A nanobody against a Funneliformis geosporum protein

The target was 16522_t:CDS:1, a protein from the fungus Funneliformis geosporum, or possibly one domain of it. The site lay along a helix and its neighbouring loops, and reached onto a second helix.

The target had this sequence: MKNRWMSELEMIKQNPGQSVSDYAQKFKMLMQRVDTTGGFGQHYIISKFIRGLSPHLMTMVVGHSPQTLDAAITKAKEIETGFTIAQPVQQQQ

The binder, a nanobody, started as: EVQLVESGGGLVQPGGSLRLSCAASGFTISSYVMAWFRQAPGKEREFVAESYPDGKTNYGASVVGRFTMSRDDSKNTVYLQMNSLRAEDTAVYYCAAVLPDNYFYDFDYWGQGTLVTVSS

A model of the two together, with the target as the first chain:
């Protein structure tokens, strides 16, 4: 039986409306709890973070080939800011 | 055909040393993240070490300071120097490879493993 932190790791994703900063903070805290024995490599950690991003952010972050968790977080934040500025606001109702 | 072939495993006493090799064929390691994993009987596969094409190397917390991973691109081979071995290092050690920008797949290639036994 997996402990609850490993189960949370399997399911962690950026929720609809959740900022990259909030997602990243939650992800880092979870990794600190789960990775007490050093059982995960950096490629796995980076991949898990990226695969949990919203689909559009994920696609763009992959295109920049980040090779550290911090680089992936930074790039995701930069893209999120660009999308917020560049996205037309739906002007209905 | 892509192959990763590990060698150098064996029986060693606690405190001893071993050097594992992983020879790659069918692809060149120079563009790949190369990694070592291990699996003890009845346990999940555990990350040991990884080496990026730019020379960055990362280690699992249980082996940092004791194990050193290196690569020789001219021989298409990676190595794991294991020092200060302990009983808990007993496992089958696997070599693996993945492109650094492949975030949607596990490691692309895996070796068949080499057994390391650390016995008092």
């Amino acid at each position: 039986m997996k402990n609850r932190w490993m189960s949370e790791l399997e399911m962690i994703k950026q929720n609809p409306g959740q900022s990259v900063s909030d997602y990243a903070q939650k992800f880092k805290m979870l990794m600190q709890r789960v990775d007490t024995t050093g059982g995960f490599g950096q490629h796995y950690i980076i991949s898990k973070f990226i695969r949990g991003l919203s689909p559009h952010l994920m696609t763009m972050v992959v295109g920049h080939s980040p090779q550290t968790l911090d680089a992936a977080i930074t790039k995701a934040k930069e893209i999120e800011t660009g999308f917020t500025i560049a996205q037309p606001v739906q002007q209905q109702q | 055909e892509v192959q990763l072939v590990e060698s150098g495993g064996g029986l060693v006493q606690p405190g001893g040393s071993l050097r594992l090799s992983c020879a790659a064929s069918g692809f060149t390691i120079s563009s790949y993240v190369m990694a070592w994993f291990r699996q003890a009987p009845g346990k999940e596969r555990e990350f040991v070490a990884e080496s990026y094409p730019d020379g960055k190397t990362n280690y699992g917390a249980s082996v940092v300071g004791r194990f050193t991973m290196s690569r020789d691109d001219s021989k298409n081979t990676v190595y794991l120097q294991m020092n200060s071995l302990r009983a808990e290092d007993t496992a089958v050690y696997y070599c693996a490879a993945v492109l650094p920008d492949n975030y949607f797949y596990d490691f692309d290639y895996w070796g068949q493993g080499t057994l390391v036994t650390v016995s008092s």

None of these nanobodies was made or assayed, so every structure and outcome is a prediction. Residues are numbered sequentially along each chain, rather than by an antibody scheme.

At the start, the binder's framework residue Phe47 rested on the target's Phe40 and Gly41. From the binder's CDR2 loop, Glu50 reached the target's Gln42 and His43. From its CDR3 loop, Tyr103 lay across the target's Ile46, Ile50 and Val62. Each round made one substitution in the best binder so far, which I'll call the template.

We begin in CDR2 with Asn58 to Leu, which on this prediction would make binding weaker. The asparagine had only grazed the target's Gln42. Leucine settled against it, and the binder's Phe47 gained a contact with the target's Gly39. Those added contacts did not explain the decline, though a purely hydrocarbon side chain may have been a poor partner for a polar glutamine.

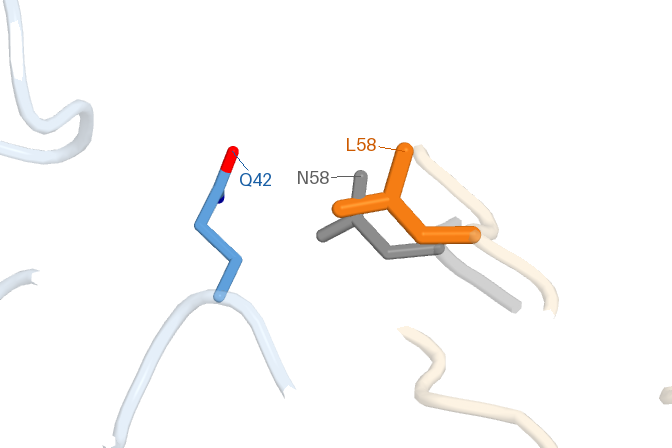
Asn58 to Leu beside the target's Gln42, with the old side chain in gray, the new one in orange and target residues in blue. The close-ups each come from a single predicted structure, whose polar contacts are dashed; a bond that most other predictions lack is treated as absent in the text.

At a quick look, Asp54 to Ser seemed neutral for predicted binding. Both side chains just brushed the target's Gln67, which suggested that the negative charge at this edge of CDR2 contributed little. The template kept its aspartate.

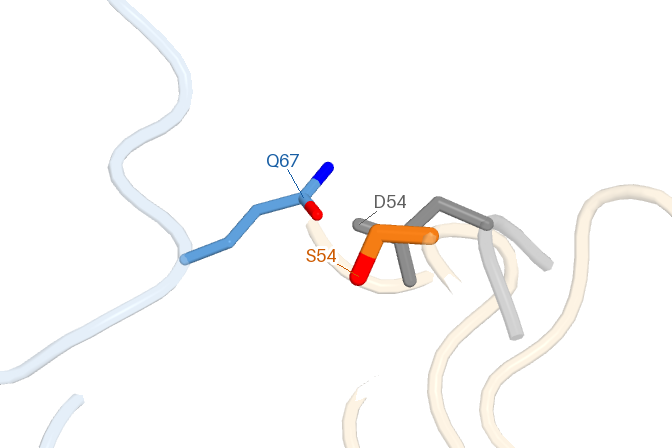
Asp54 to Ser, near the target's Gln67.

If Glu50 to Leu were tested, it would be expected to come out far behind the template. The glutamate had lain against the target's Gly41 and Gln42 and hydrogen-bonded to the backbone of Gln42 and His43. With leucine, the binder could not be placed reliably. Backbone amides at the start of a helix are good partners for a carboxylate, and leucine's inability to accept their hydrogen bonds was a likely cause.

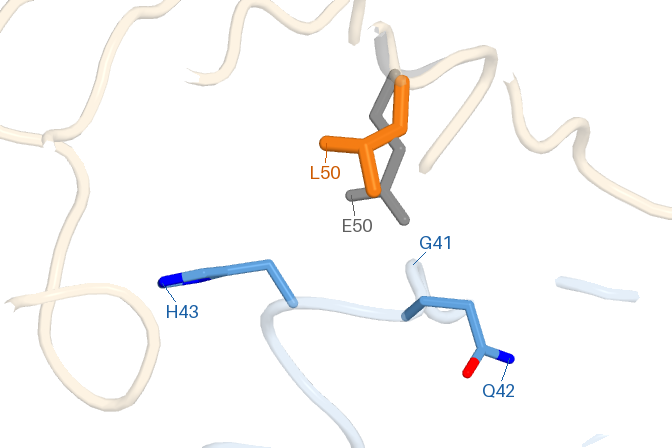
Glu50 to Leu, laid onto the earlier pose, with the target's Gly41, Gln42 and His43.

For the CDR3 variant Pro100 to Gly, predicted affinity was lower than the template's. Proline had lightly touched the target's His43 and Gln67, whereas glycine held no consistent contact, although the binder's Phe47 picked up the target's Gly39. Proline restricts a backbone and glycine frees it, so the loop may have lost useful stiffness.

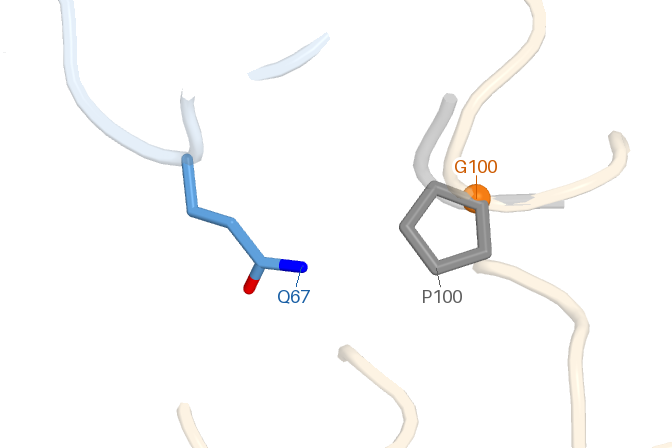
Pro100 to Gly, near the target's Gln67.

With Asn102 to Gly, the binder was expected to bind much less tightly. This CDR3 asparagine had hydrogen-bonded through its own backbone to the target's His43, and the variant had no dependable pose. Glycine can make that same bond, so the contact alone did not explain the loss. Extra flexibility in the loop was again a possibility.

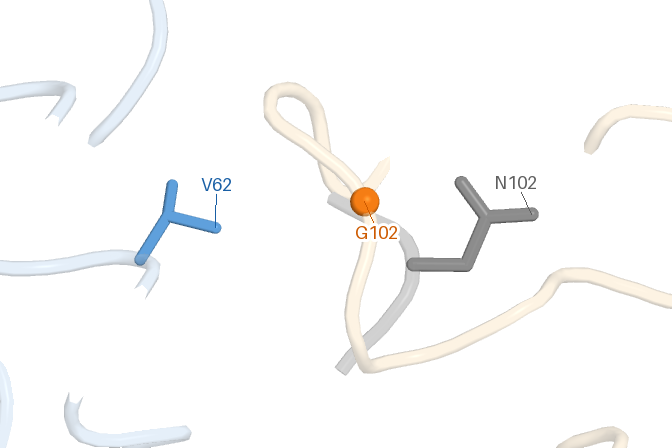
Asn102 to Gly, with the target's Val62.

The next substitution was Tyr52 to Asn, in CDR2, and the computed outcome was a decline in binding. Tyrosine had leaned on the target's Gln67, while asparagine found no lasting partner. The smaller side chain probably could not span the gap.

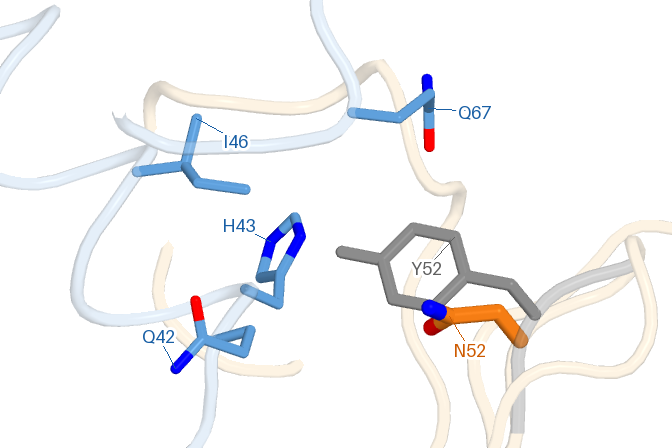
Tyr52 to Asn, with the target's Gln42, His43, Ile46 and Gln67.

Back in CDR3, the prediction was that Tyr105 to Leu would make binding stronger. Tyrosine had only skimmed the target's His43, but leucine nestled among Tyr44, Ser47, Lys48 and Arg51 on the target's helix. The binder's framework Ala61 also met the target's Gly38, while its Phe104 eased away from the target's Arg51. Lysine and arginine have long hydrocarbon stems, and together with a tyrosine ring these plausibly made a good seat for a compact, branched side chain. This variant became the template.

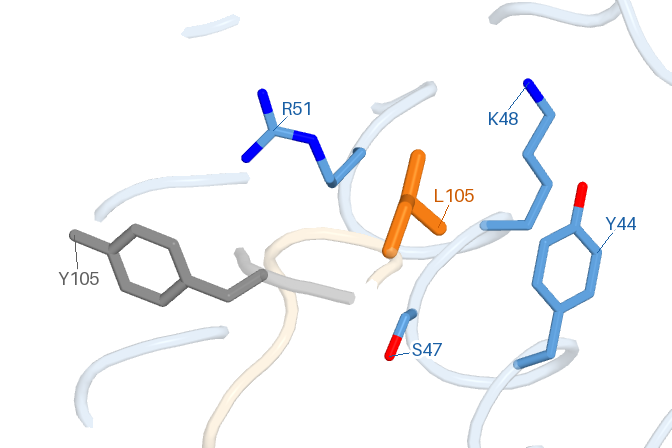
Tyr105 to Leu, with the old binder laid onto the new pose beside the target's Tyr44, Ser47, Lys48 and Arg51.

Asn58 to His seemed to help modelled binding. Histidine rested against the target's Gln42, which asparagine had hardly reached. Leucine had made that contact too, on the earlier template, and had fared worse, so contact alone was not enough. A flat, polar ring may have suited the glutamine's amide better. His58 was carried forward with Leu105.

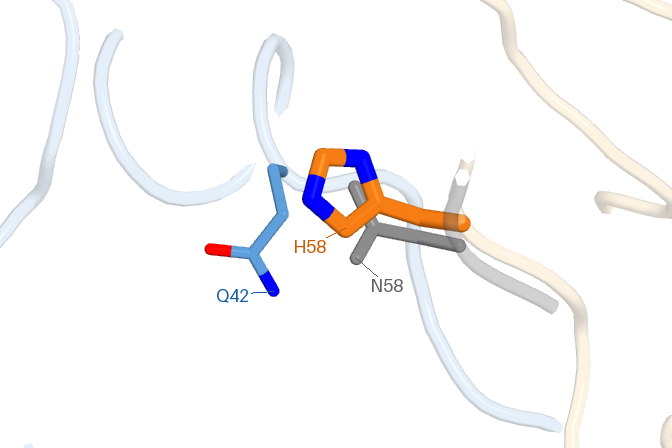
Asn58 to His, beside the target's Gln42.

Put to a test, Tyr52 to Trp would be expected to finish ahead of the template. In that template, the tyrosine hydrogen-bonded to the backbone of the target's His43. Tryptophan traded this bond for broad contact with the target's Gln42, His43, Ile46 and Gln67, and the backbone of the binder's Leu99 gained a hydrogen bond to that same histidine. The larger ring system apparently filled the space between helix and loop. Trp52 joined the template.

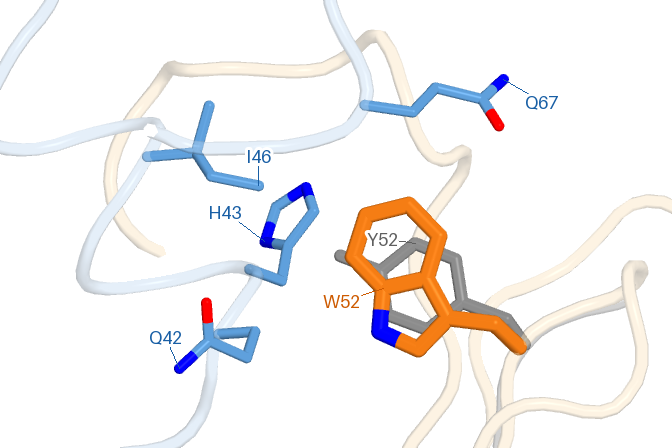
Tyr52 to Trp, with the target's Gln42, His43, Ile46 and Gln67.

The variant Trp52 to Leu had far lower computed affinity than the new template. The broad contact running from the target's Gln42 across to Gln67 gave way to an uncertain placement of the whole binder. Taken with the asparagine result, this suggested that the position needed a large aromatic surface, and that hydrophobicity alone would not do.

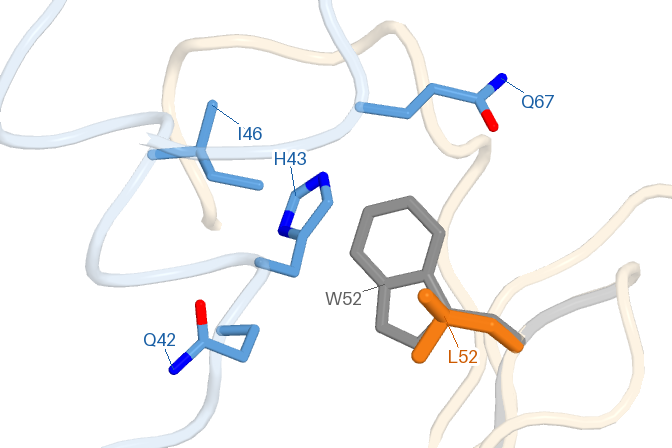
Trp52 to Leu, laid onto the earlier pose, with the target's Gln42, His43, Ile46 and Gln67.

With Glu50 to Asp, the nanobody was expected to hold on far less tightly. Glutamate had still been bonded to the backbone of the target's Gln42 and His43, and aspartate gave no convincing complex. Aspartate keeps the charge but is one carbon shorter, so reach probably mattered here as well as chemistry.

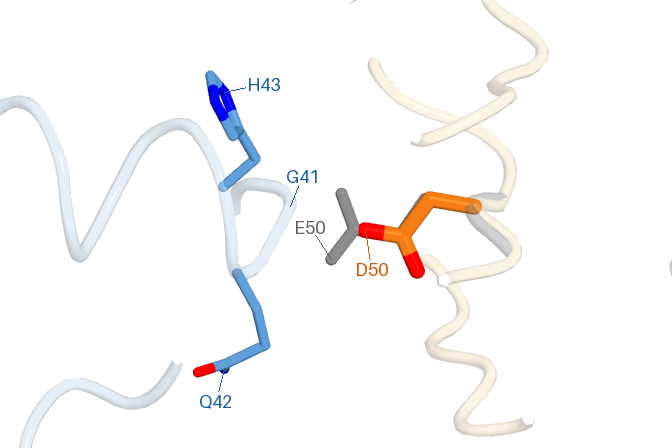
Glu50 to Asp, laid onto the earlier pose, with the target's Gly41, Gln42 and His43.

Another round changed Tyr103 to Lys, and the outcome was a steep decline in predicted binding. The tyrosine had covered the target's Ile46, Ser47, Ile50, Val62 and Ser65 and hydrogen-bonded to the backbone of its Pro66. With lysine, no trustworthy pose emerged. A flexible, charged chain was presumably a poor replacement for a ring on this largely hydrophobic patch.

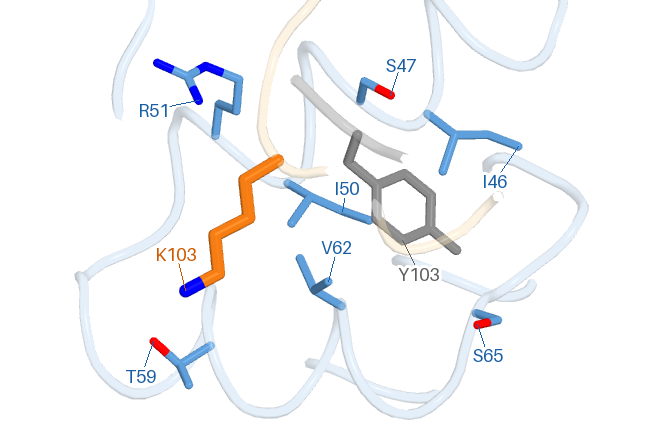
Tyr103 to Lys, among target residues including Ile46, Ile50, Arg51 and Val62.

According to the prediction, Asp101 to Ala would make binding much weaker. This CDR3 aspartate had made only glancing contact with the target's Ser65, yet without it the binder's position became uncertain. So slight a contact could not account for so large an effect.

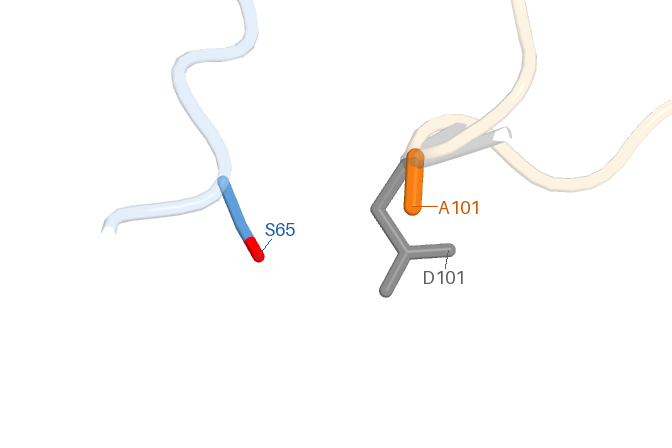
Asp101 to Ala, laid onto the earlier pose, near the target's Ser65.

Phe104 to Trp, also in CDR3, seemed to hurt modelled binding badly. By now the phenylalanine only brushed the target's Arg51, but tryptophan left the binder without a reliable pose. That faint contact explained little, and the bigger ring may simply have found no room beside the target's helix.

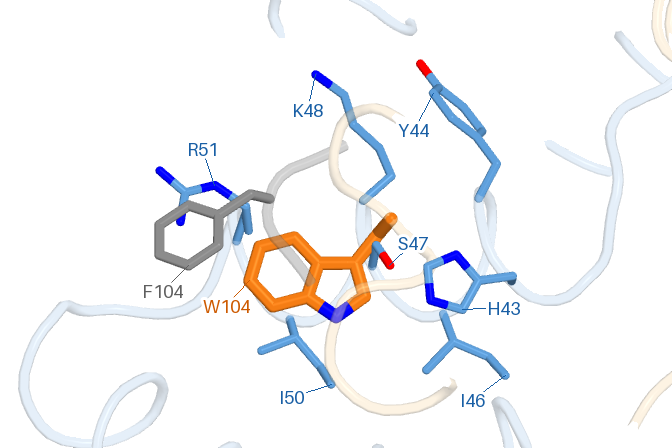
Phe104 to Trp, laid onto the earlier pose, with target residues including His43, Ser47, Ile50 and Arg51.

If Asp101 to Leu were tested, the prediction was that it would fall far behind the template. Once more, giving up a marginal contact with the target's Ser65 left no well-defined complex. With both a small and a larger nonpolar replacement faring badly, one reasonable inference was that the aspartate helped to shape CDR3.

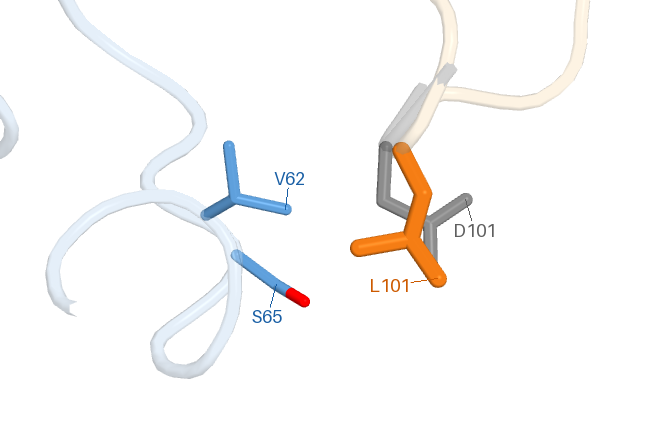
Asp101 to Leu, laid onto the earlier pose, with the target's Val62 and Ser65.

For Leu105 to Phe, computed affinity was lower than the template's. Phenylalanine gave up leucine's seat among the target's Tyr44, Ser47, Lys48 and Arg51 and merely grazed His43, as the original tyrosine had. The binder's Pro100 also lost a backbone hydrogen bond to that histidine. The binder's Asp101, Tyr103 and Phe104 gained contacts with the target's Ser65, Pro66 and Arg51, respectively, but these did not compensate. Both aromatic rings seemed to be the wrong shape for the seat.

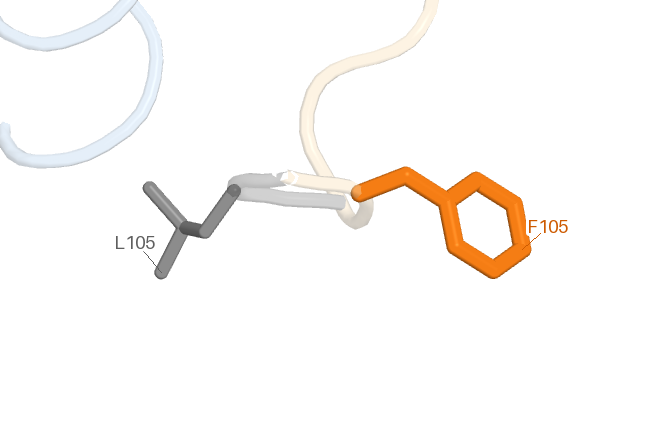
Leu105 to Phe, with the old binder laid onto the new pose.

With Phe104 to Val, the binder was expected to bind about as tightly as before. In place of a light touch on the target's Arg51, valine made a hydrogen bond from its backbone to the target's Ser47. The binder's Tyr103 added a backbone hydrogen bond to the target's Arg51 and a contact with Pro66, while the binder's Pro100 lost its bond to the target's His43. The gains and the loss appeared to cancel, and the template kept phenylalanine.

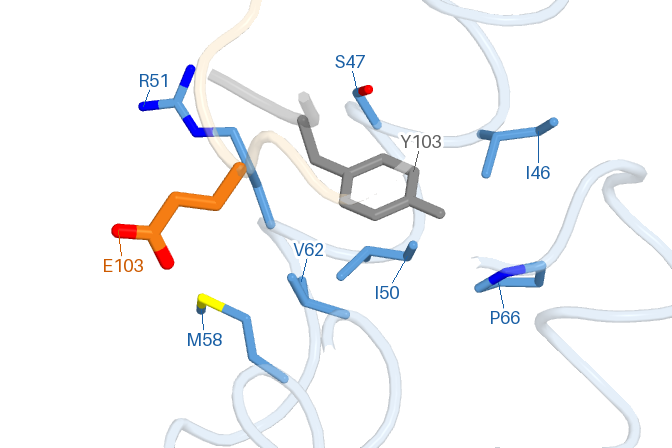
Phe104 to Val, near the target's Arg51.

A correction to the order is needed here: before that valine round came Tyr103 to Glu, on the same template, and its outcome was a steep decline in predicted binding. The ring's contacts with the target's Ile46, Ser47, Ile50, Val62 and Ser65, and its bond to the backbone of Pro66, gave way to an unresolved pose. Both charges fared badly, which pointed to the loss of the ring or the cost of burying a charge of either sign.

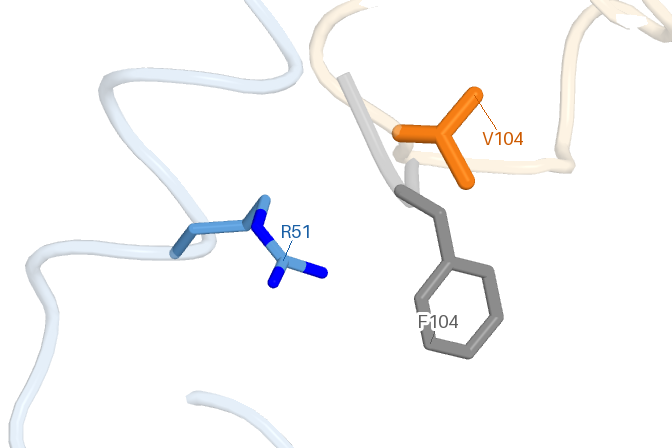
Phe104 to Val, with the target's Arg51.

The best design overall carried Tyr52 to Trp, Asn58 to His and Tyr105 to Leu. It was predicted to bind far better than the starting nanobody, with a confidently modelled interface.

Its sequence was: EVQLVESGGGLVQPGGSLRLSCAASGFTISSYVMAWFRQAPGKEREFVAESWPDGKTHYGASVVGRFTMSRDDSKNTVYLQMNSLRAEDTAVYYCAAVLPDNYFLDFDYWGQGTLVTVSS

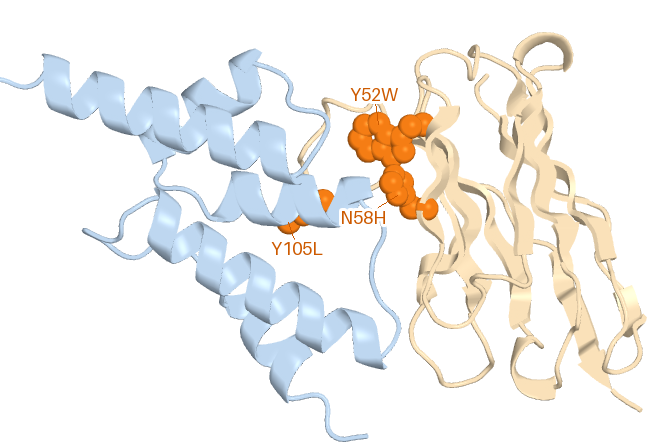
The whole final complex, with the target in pale blue, the binder in pale orange and the side chains that differ from the start as orange spheres.

So what did this target want from a binder? In CDR2, the predictions favored a full-length glutamate at 50 to reach the backbone of the target's Gln42 and His43, a tryptophan at 52 to bridge helix and loop, and a histidine at 58 against the target's Gln42. In CDR3, they favored tyrosine at 103 over the hydrophobic patch and leucine at 105 against the helix. They also favored keeping the binder's Pro100, Asp101 and Asn102, probably to hold the loop's backbone around the target's His43.

Serine at binder position 54 and valine at 104 were tolerated. The predictions argued against a shorter or nonpolar side chain at 50, a smaller nonaromatic one at 52, leucine at 58, glycine at 100 or 102, a nonpolar residue at 101, a charge at 103, tryptophan at 104 and an aromatic ring at 105.